# Mutating a nanobody against an Elizabethkingia response regulatory domain

The target is a response regulatory domain-containing protein from Elizabethkingia, possibly a single domain of it: MKTLEMLLVTNQQTDFNQFSNWKITSAENIEAAIEKIQSIDFDLIAVENNFDQNLTAKLQKIANLQQSDVPVFPFSSVADIIEKSNQVTEELKIQKQQNYSFTDNMFESHPLYCNK

The starting binder is a 126-residue nanobody: QVQLVESGGGLVQAGDSLRLSCAASGRTYILGAMAWFRQAPGKEREFVAAITLIGGSTYYADSVRGRFTISKDNAKNTVNLRMNSLKSEDTAIYYCAAARFIYEDDVDEAGPYDYWGQGTQVTVSS

Modelled complex:
Amino acid sequence: MKTLEMLLVTNQQTDFNQFSNWKITSAENIEAAIEKIQSIDFDLIAVENNFDQNLTAKLQKIANLQQSDVPVFPFSSVADIIEKSNQVTEELKIQKQQNYSFTDNMFESHPLYCNK
Amino acid sequence: QVQLVESGGGLVQAGDSLRLSCAASGRTYILGAMAWFRQAPGKEREFVAAITLIGGSTYYADSVRGRFTISKDNAKNTVNLRMNSLKSEDTAIYYCAAARFIYEDDVDEAGPYDYWGQGTQVTVSS
Repeated sequence: MKTLEMLLVTNQQTDFNQFSNWKITSAENIEAAIEKIQSIDFDLIAVENNFDQNLTAKLQKIANLQQSDVPVFPFSSVADIIEKSNQVTEELKIQKQQNYSFTDNMFESHPLYCNK
Repeated sequence: QVQLVESGGGLVQAGDSLRLSCAASGRTYILGAMAWFRQAPGKEREFVAAITLIGGSTYYADSVRGRFTISKDNAKNTVNLRMNSLKSEDTAIYYCAAARFIYEDDVDEAGPYDYWGQGTQVTVSS
């Protein structure tokens, strides 16, 4: 089981106990977020929609130079974060399922895990 | 990597309805919004409608508000544009577009949209 990495960019206190399969790293502002992405490969970057739009766009461009397809999205509520995190989890399961089944089944017998 | 394929275009009479679909494939989880733009002969491409893929907020150009409805089907990774009360002025090539990140203020601008379909022709005869 793989822990997914989320970067949460907010200067508000939030309760994310609902994200048990996600490791959450917080950043108080866009500059701190840019520093975090230098050391951690995130699977999702959530940015509170009250930050400066130009700075948020810069964060997205920098993140995508390092990880071309990491989603960066603005959120207004915890519900938005939950919805997006579920989408990412589901799509990564589908992607792993396609790659794993074709390669591993051809050359080795080993148990196939359901990527649910 | 995301691919977009439009379908549903055709020739119709003024007053008719038509439904366009845009199917997204590939790494669709990176997308934050999808939109329709159109380009009539001799004119610049213009915004038609957009929908956010989280939250489902919809946006419309004034020229189509009340006549067109954008919707999404997350199970099929498709976005649809139902076009009612079509006018000859709606004749154009309709393009599906998708953006990884977009603010509400920018939904009607083409620049933020990273991925584009090939377009589908809609012709409305009077």

Residues are numbered sequentially along each chain, without an antibody scheme. The site includes a target loop and strand, Ser68 to Pro74, and neighboring helices. The binder's CDR1 loop meets target Asp69, Pro71 and the helix carrying Lys84 and Glu91. CDR2 rests on that same helix, while CDR3 reaches the strand and the helix carrying Gln53.

All structures and outcomes here are computed, with effects judged by comparing predicted interfaces rather than by experiment.

1. What does G55Y/D105S do? Binder Gly55 in CDR2 only grazes target Glu83, as binder Asp105 in CDR3 does target Gln53. The candidate is predicted to bind more weakly than the start, which remains the running best. It cannot be placed reliably on the target, so no contacts show which mutation is responsible.

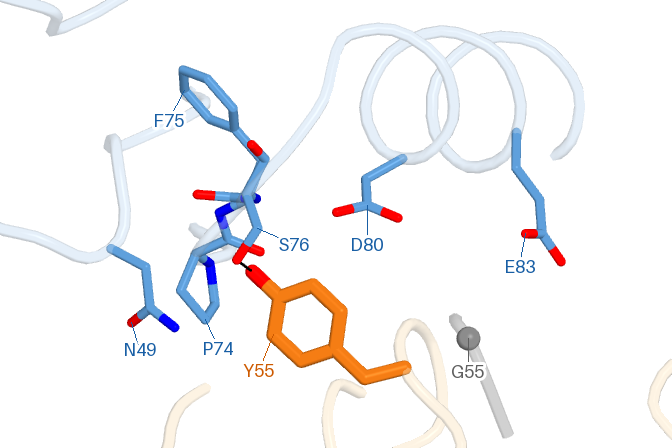
G55Y near target Asp80 and Glu83, with the old side chain gray, the new one orange and target residues blue. Dashes in these pictures mark polar contacts in a single prediction; a bond that most other predictions lack is treated as absent in the text.

2. How does I54L fare, given that binder Ile54 rests against target Asp80, Glu83 and Lys84? Predicted binding is reduced, and the start stays. No dependable binding arrangement emerges. Leucine matches isoleucine in size but branches farther from the backbone, so shape may matter in this setting.

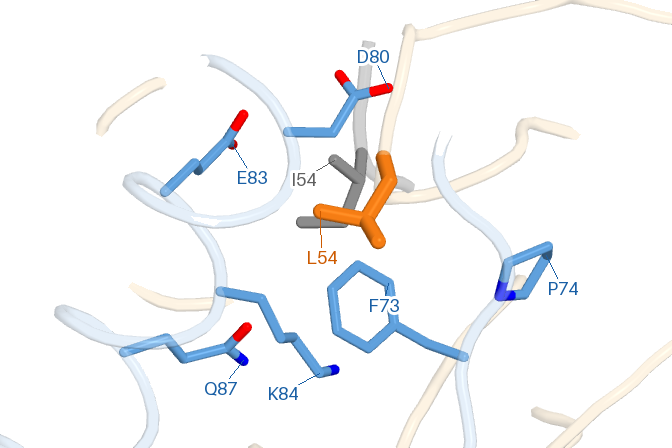
I54L beside target Asp80, Glu83 and Lys84.

3. What about Y29F/G55S? Binder Tyr29 lies against target Pro71, Gln87, Val88, Glu91 and Leu92, and its backbone hydrogen-bonds to Lys84. Binder Gly55 skims target Glu83. The pair underperforms in silico and is dropped. With the complex uncertain, the loss of tyrosine's hydroxyl cannot be separated from the loss of glycine's flexibility.

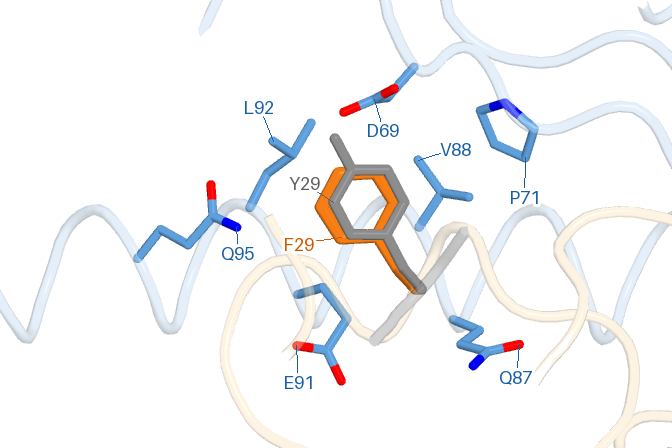
Y29F among target Pro71, Gln87, Val88 and Glu91.

4. What happens when Y29V/G55D replaces the same well-packed tyrosine and peripheral glycine? This candidate is expected to be a weaker binder, so the start stands. Its placement is unclear, although an aspartate near target Glu83 could bring charge repulsion.

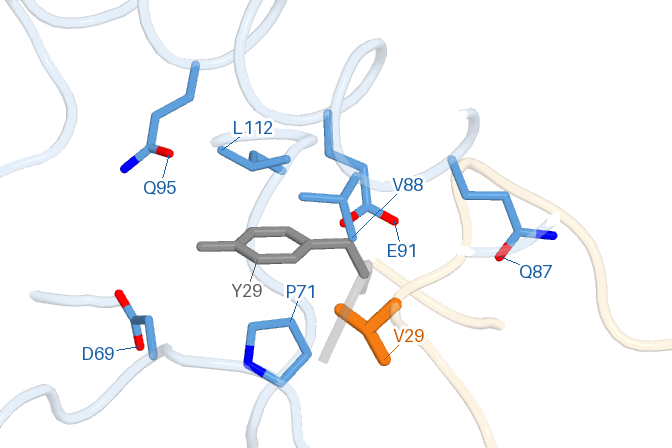
Y29V with target Pro71, Val88 and Glu91.

5. And Y29P alone, where the binder's tyrosine spans target Pro71 and the Glu91 helix? The mutation is predicted to be harmful and is discarded. There is no trustworthy complex to inspect, but proline restricts the backbone and may distort a stretch that hydrogen-bonds to target Lys84.

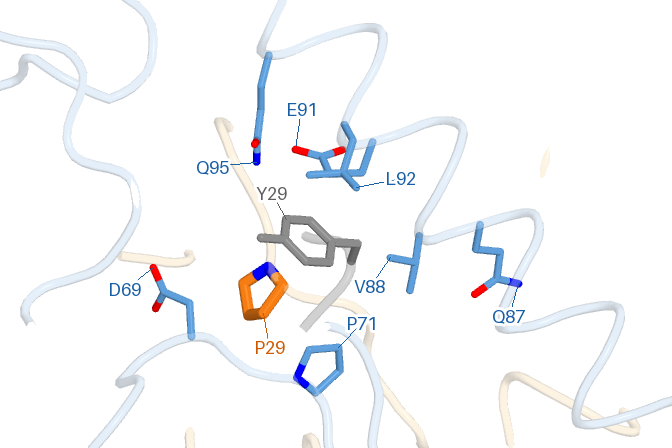
Y29P near target Pro71, Gln87 and Glu91.

6. What follows from Y103L, where binder Tyr103 leans on target Gln53? Predicted binding is improved, and this becomes the running best. Leu103 keeps the Gln53 contact, and binder Phe101 gains one with target Ala57. The smaller side chain may let CDR3 settle closer to this helix.

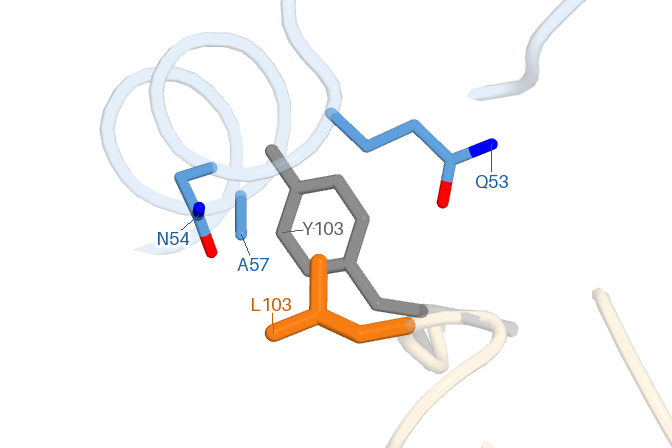
Y103L in superimposed designs, beside target Gln53, Asn54 and Ala57.

7. How does Y29S/F101I compare? Binder Tyr29 still covers target Pro71 and the Glu91 helix, while binder Phe101 touches target Thr56, Ala57, Gln60 and Pro74. The candidate outperforms the running best in silico, and both mutations are kept. Ser29 retains the Gln87 contact and backbone bond to Lys84, and hydrogen-bonds to target Glu91 through both side chain and backbone. Glu91 also gains a salt bridge from binder Arg27 and a backbone bond from binder Thr28. Ile101 keeps the helix contacts but loses Pro74. A small polar residue may let CDR1 close around Glu91, though neither mutation can be credited alone.

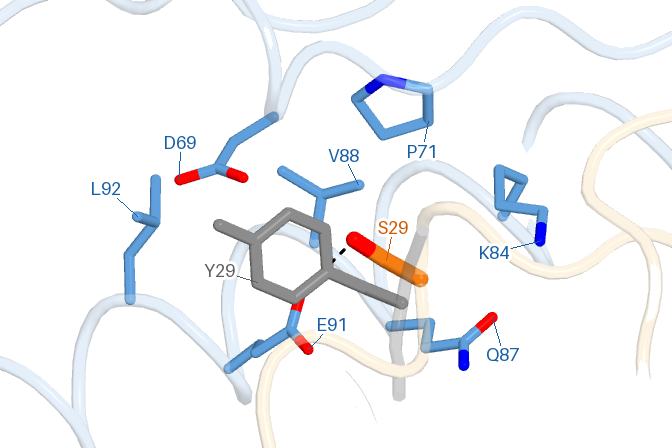
Y29S among target Pro71, Lys84, Gln87 and Glu91.

8. What is the effect of R27L/I30T? Binder Arg27 hydrogen-bonds to the backbone of target Asp69 and pairs with Glu91, while binder Ile30 sits against target Asp69 and Pro71. Predicted binding falls sharply, and neither mutation is retained. No convincing complex forms in the model. Leucine cannot reproduce arginine's polar bonds and threonine offers less nonpolar surface, so either could contribute.

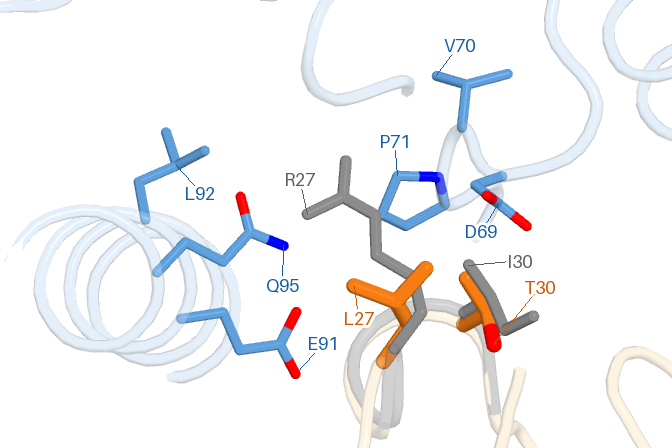
R27L/I30T near target Asp69, Pro71 and Glu91.

9. What does R27S/E104N bring? It replaces the arginine bridging target Asp69 and Glu91, plus binder Glu104, which brushes target Gln53. The candidate is expected to be a much weaker binder and is set aside. Its position is unresolved. Both candidates lacking Arg27 suggest that its salt bridge matters, but each carries another mutation.

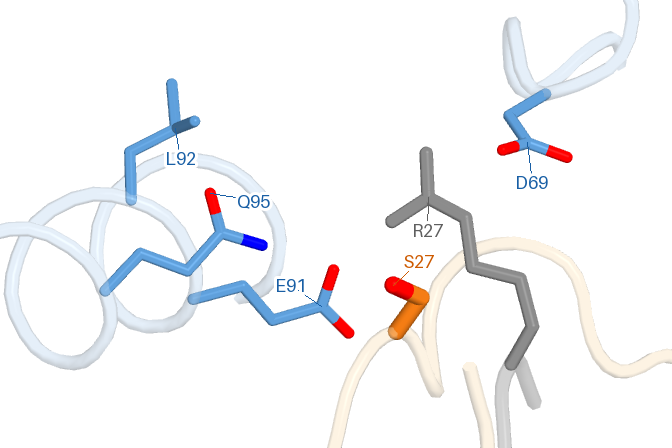
R27S beside target Asp69 and Glu91.

10. What comes of G32N/T52R, at binder positions with no consistent target contact? The pair is predicted to bind more tightly and joins the running best. Asn32 hydrogen-bonds to the backbone of target Val72 and lies against Phe73, while Arg52 hardly reaches target Gln53. CDR3 contacts rearrange, with binder Arg100 losing its bond to target Asn64. An amide suits an exposed strand backbone, making Asn32 a plausible contributor, though it is not tested alone.

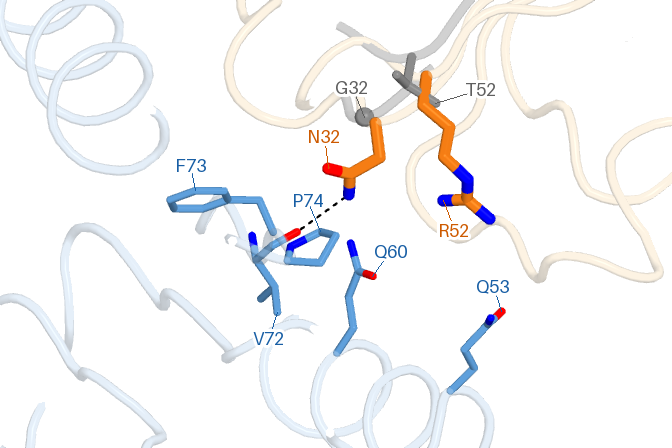
G32N/T52R with target Gln53, Val72 and Phe73.

11. How do the charge changes of S29D/E104R play out? Binder Ser29 hydrogen-bonds to target Glu91 and Lys84, and the backbone of binder Glu104 now bonds to target Gln53. The candidate underperforms badly in silico, leaving the running best in place. It has no reliable placement. Aspartate may repel Glu91, though the charge reversal at binder position 104 could matter as much.

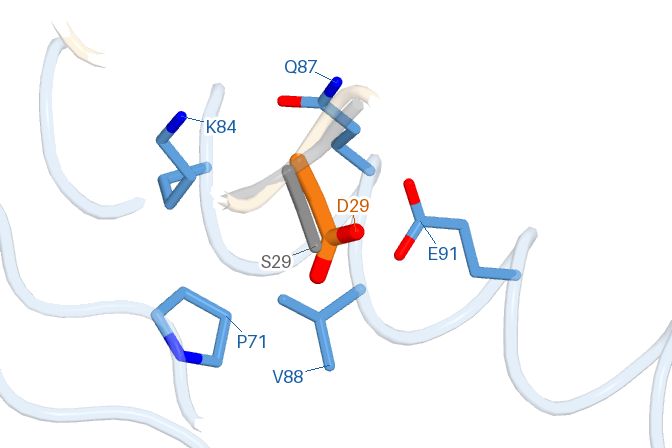
S29D in superimposed designs, near target Lys84, Gln87 and Glu91.

12. What does I54L/V107I do? Binder Ile54 now contacts target Phe73, Asp80 and Lys84, whereas binder Val107 has no steady partner on the target. The combination is predicted to be helpful and is carried forward. Leu54 adds target Glu83 to those contacts, and Ile107 still makes none consistently. Binder Asn32 gains a hydrogen bond to target Lys84, and binder Arg100 regains its bond to target Asn64. Since I54L alone reduces predicted binding in the starting design, the difference may come from the intervening mutations or from V107I.

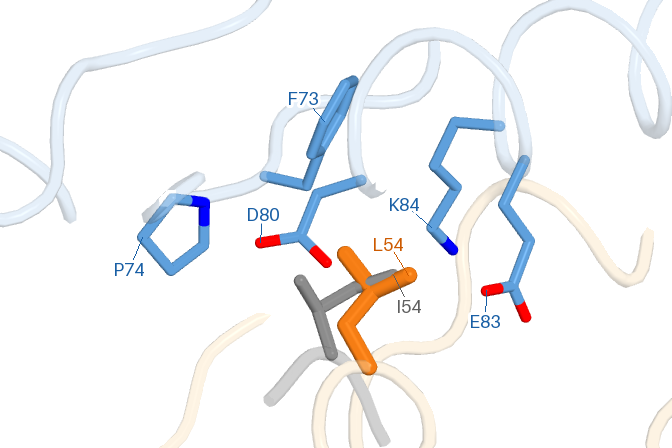
I54L among target Phe73, Asp80, Glu83 and Lys84.

13. What if E104Q removes the charge from binder Glu104, which only lightly touches target Gln53? Predicted binding is greatly reduced, so glutamate stays. The Gln104 backbone bonds to Gln53, but binder Asn32 loses its bond to target Lys84, and binder Arg100 loses target Gln60 and Asn64. Local contacts do not explain so large an effect. The charge may help organize the binder's loops.

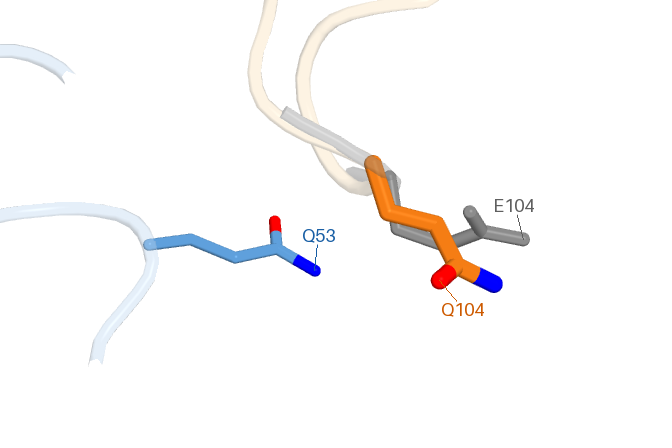
E104Q beside target Gln53.

14. How about T28Y, where binder Thr28 hydrogen-bonds to target Glu91 through backbone and side chain? Predicted binding is essentially unchanged, and the running best keeps threonine. Tyr28 preserves the backbone bond and trades the side-chain bond for packing against target Gln87, perhaps an even exchange.

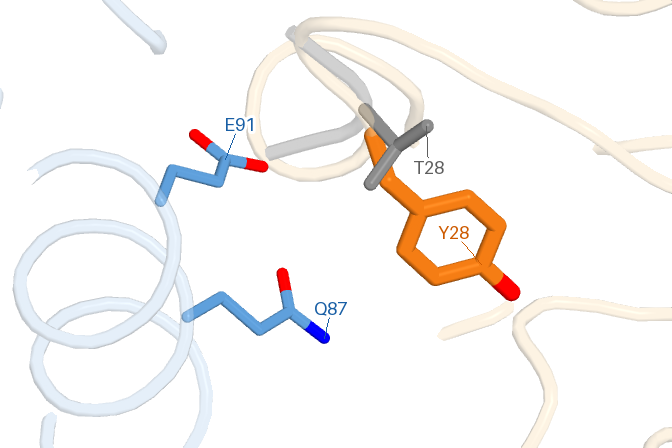
T28Y with target Gln87 and Glu91.

15. What does S29F do where binder Ser29 touches target Pro71 and Gln87 and bonds to Lys84 and Glu91? The candidate is predicted to bind far more weakly and is dropped. No clear binding arrangement remains. Although the start accommodates tyrosine here, phenylalanine lacks a hydroxyl and probably crowds the network since formed around Glu91.

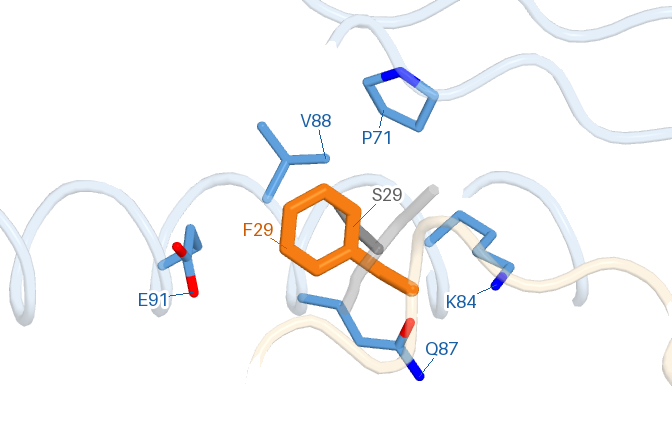
S29F among target Pro71, Lys84, Gln87 and Glu91.

16. Where does G26L/N32Q lead? Binder Gly26 scarcely meets target Glu91, while binder Asn32 engages target Val72, Phe73 and Lys84. The pair is predicted to be very harmful and is not kept. The nanobody shifts, with Leu26 touching target Ile94 and Gln32 bonding to target Gln60 instead of the strand. Binder Leu31 and Leu54 both lose contact with target Lys84. The longer amide may fit the strand poorly, or replacing glycine may reshape CDR1.

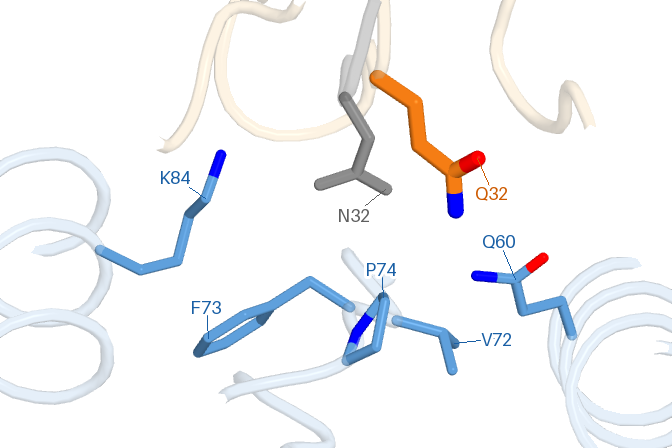
N32Q near target Gln60, Val72, Phe73 and Lys84.

The overall best is candidate 12, carrying Y29S/G32N/T52R/I54L/F101I/Y103L/V107I. Its interface is modelled with confidence, and it is expected to be a much stronger binder than the start.

Its sequence is: QVQLVESGGGLVQAGDSLRLSCAASGRTSILNAMAWFRQAPGKEREFVAAIRLLGGSTYYADSVRGRFTISKDNAKNTVNLRMNSLKSEDTAIYYCAAARIILEDDIDEAGPYDYWGQGTQVTVSS

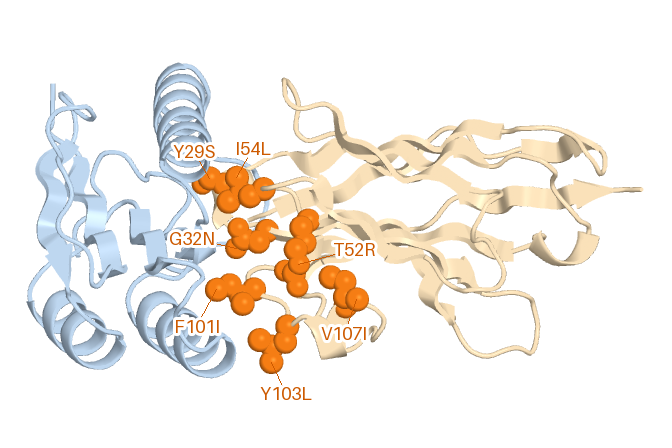
The final complex, with the target pale blue, the binder pale orange and side chains that differ from the start as orange spheres.

For this target, the predictions favor a CDR1 rich in polar bonds. Binder Arg27 supplies a positive charge for target Glu91, and a small hydroxyl side chain at binder position 29 bonds to the same glutamate. Binder Ile30 covers target Pro71, the backbone of binder Leu31 holds target Lys84, and a short amide at binder position 32 reaches the target strand. Position 28 tolerates tyrosine with its backbone bond intact.

Elsewhere, the predictions favor aliphatic side chains at binder positions 54, 101 and 103 against the target helices, with binder Arg100 reaching target Gln60, Asn64 and Ser68. Of the retained mutations, only Y103L shows a predicted benefit alone. The clearest things to avoid are proline or phenylalanine at binder position 29 and neutralizing binder Glu104. Paired mutations also caution against removing Arg27, lengthening Asn32, replacing Gly55 or placing an acid next to target Glu91.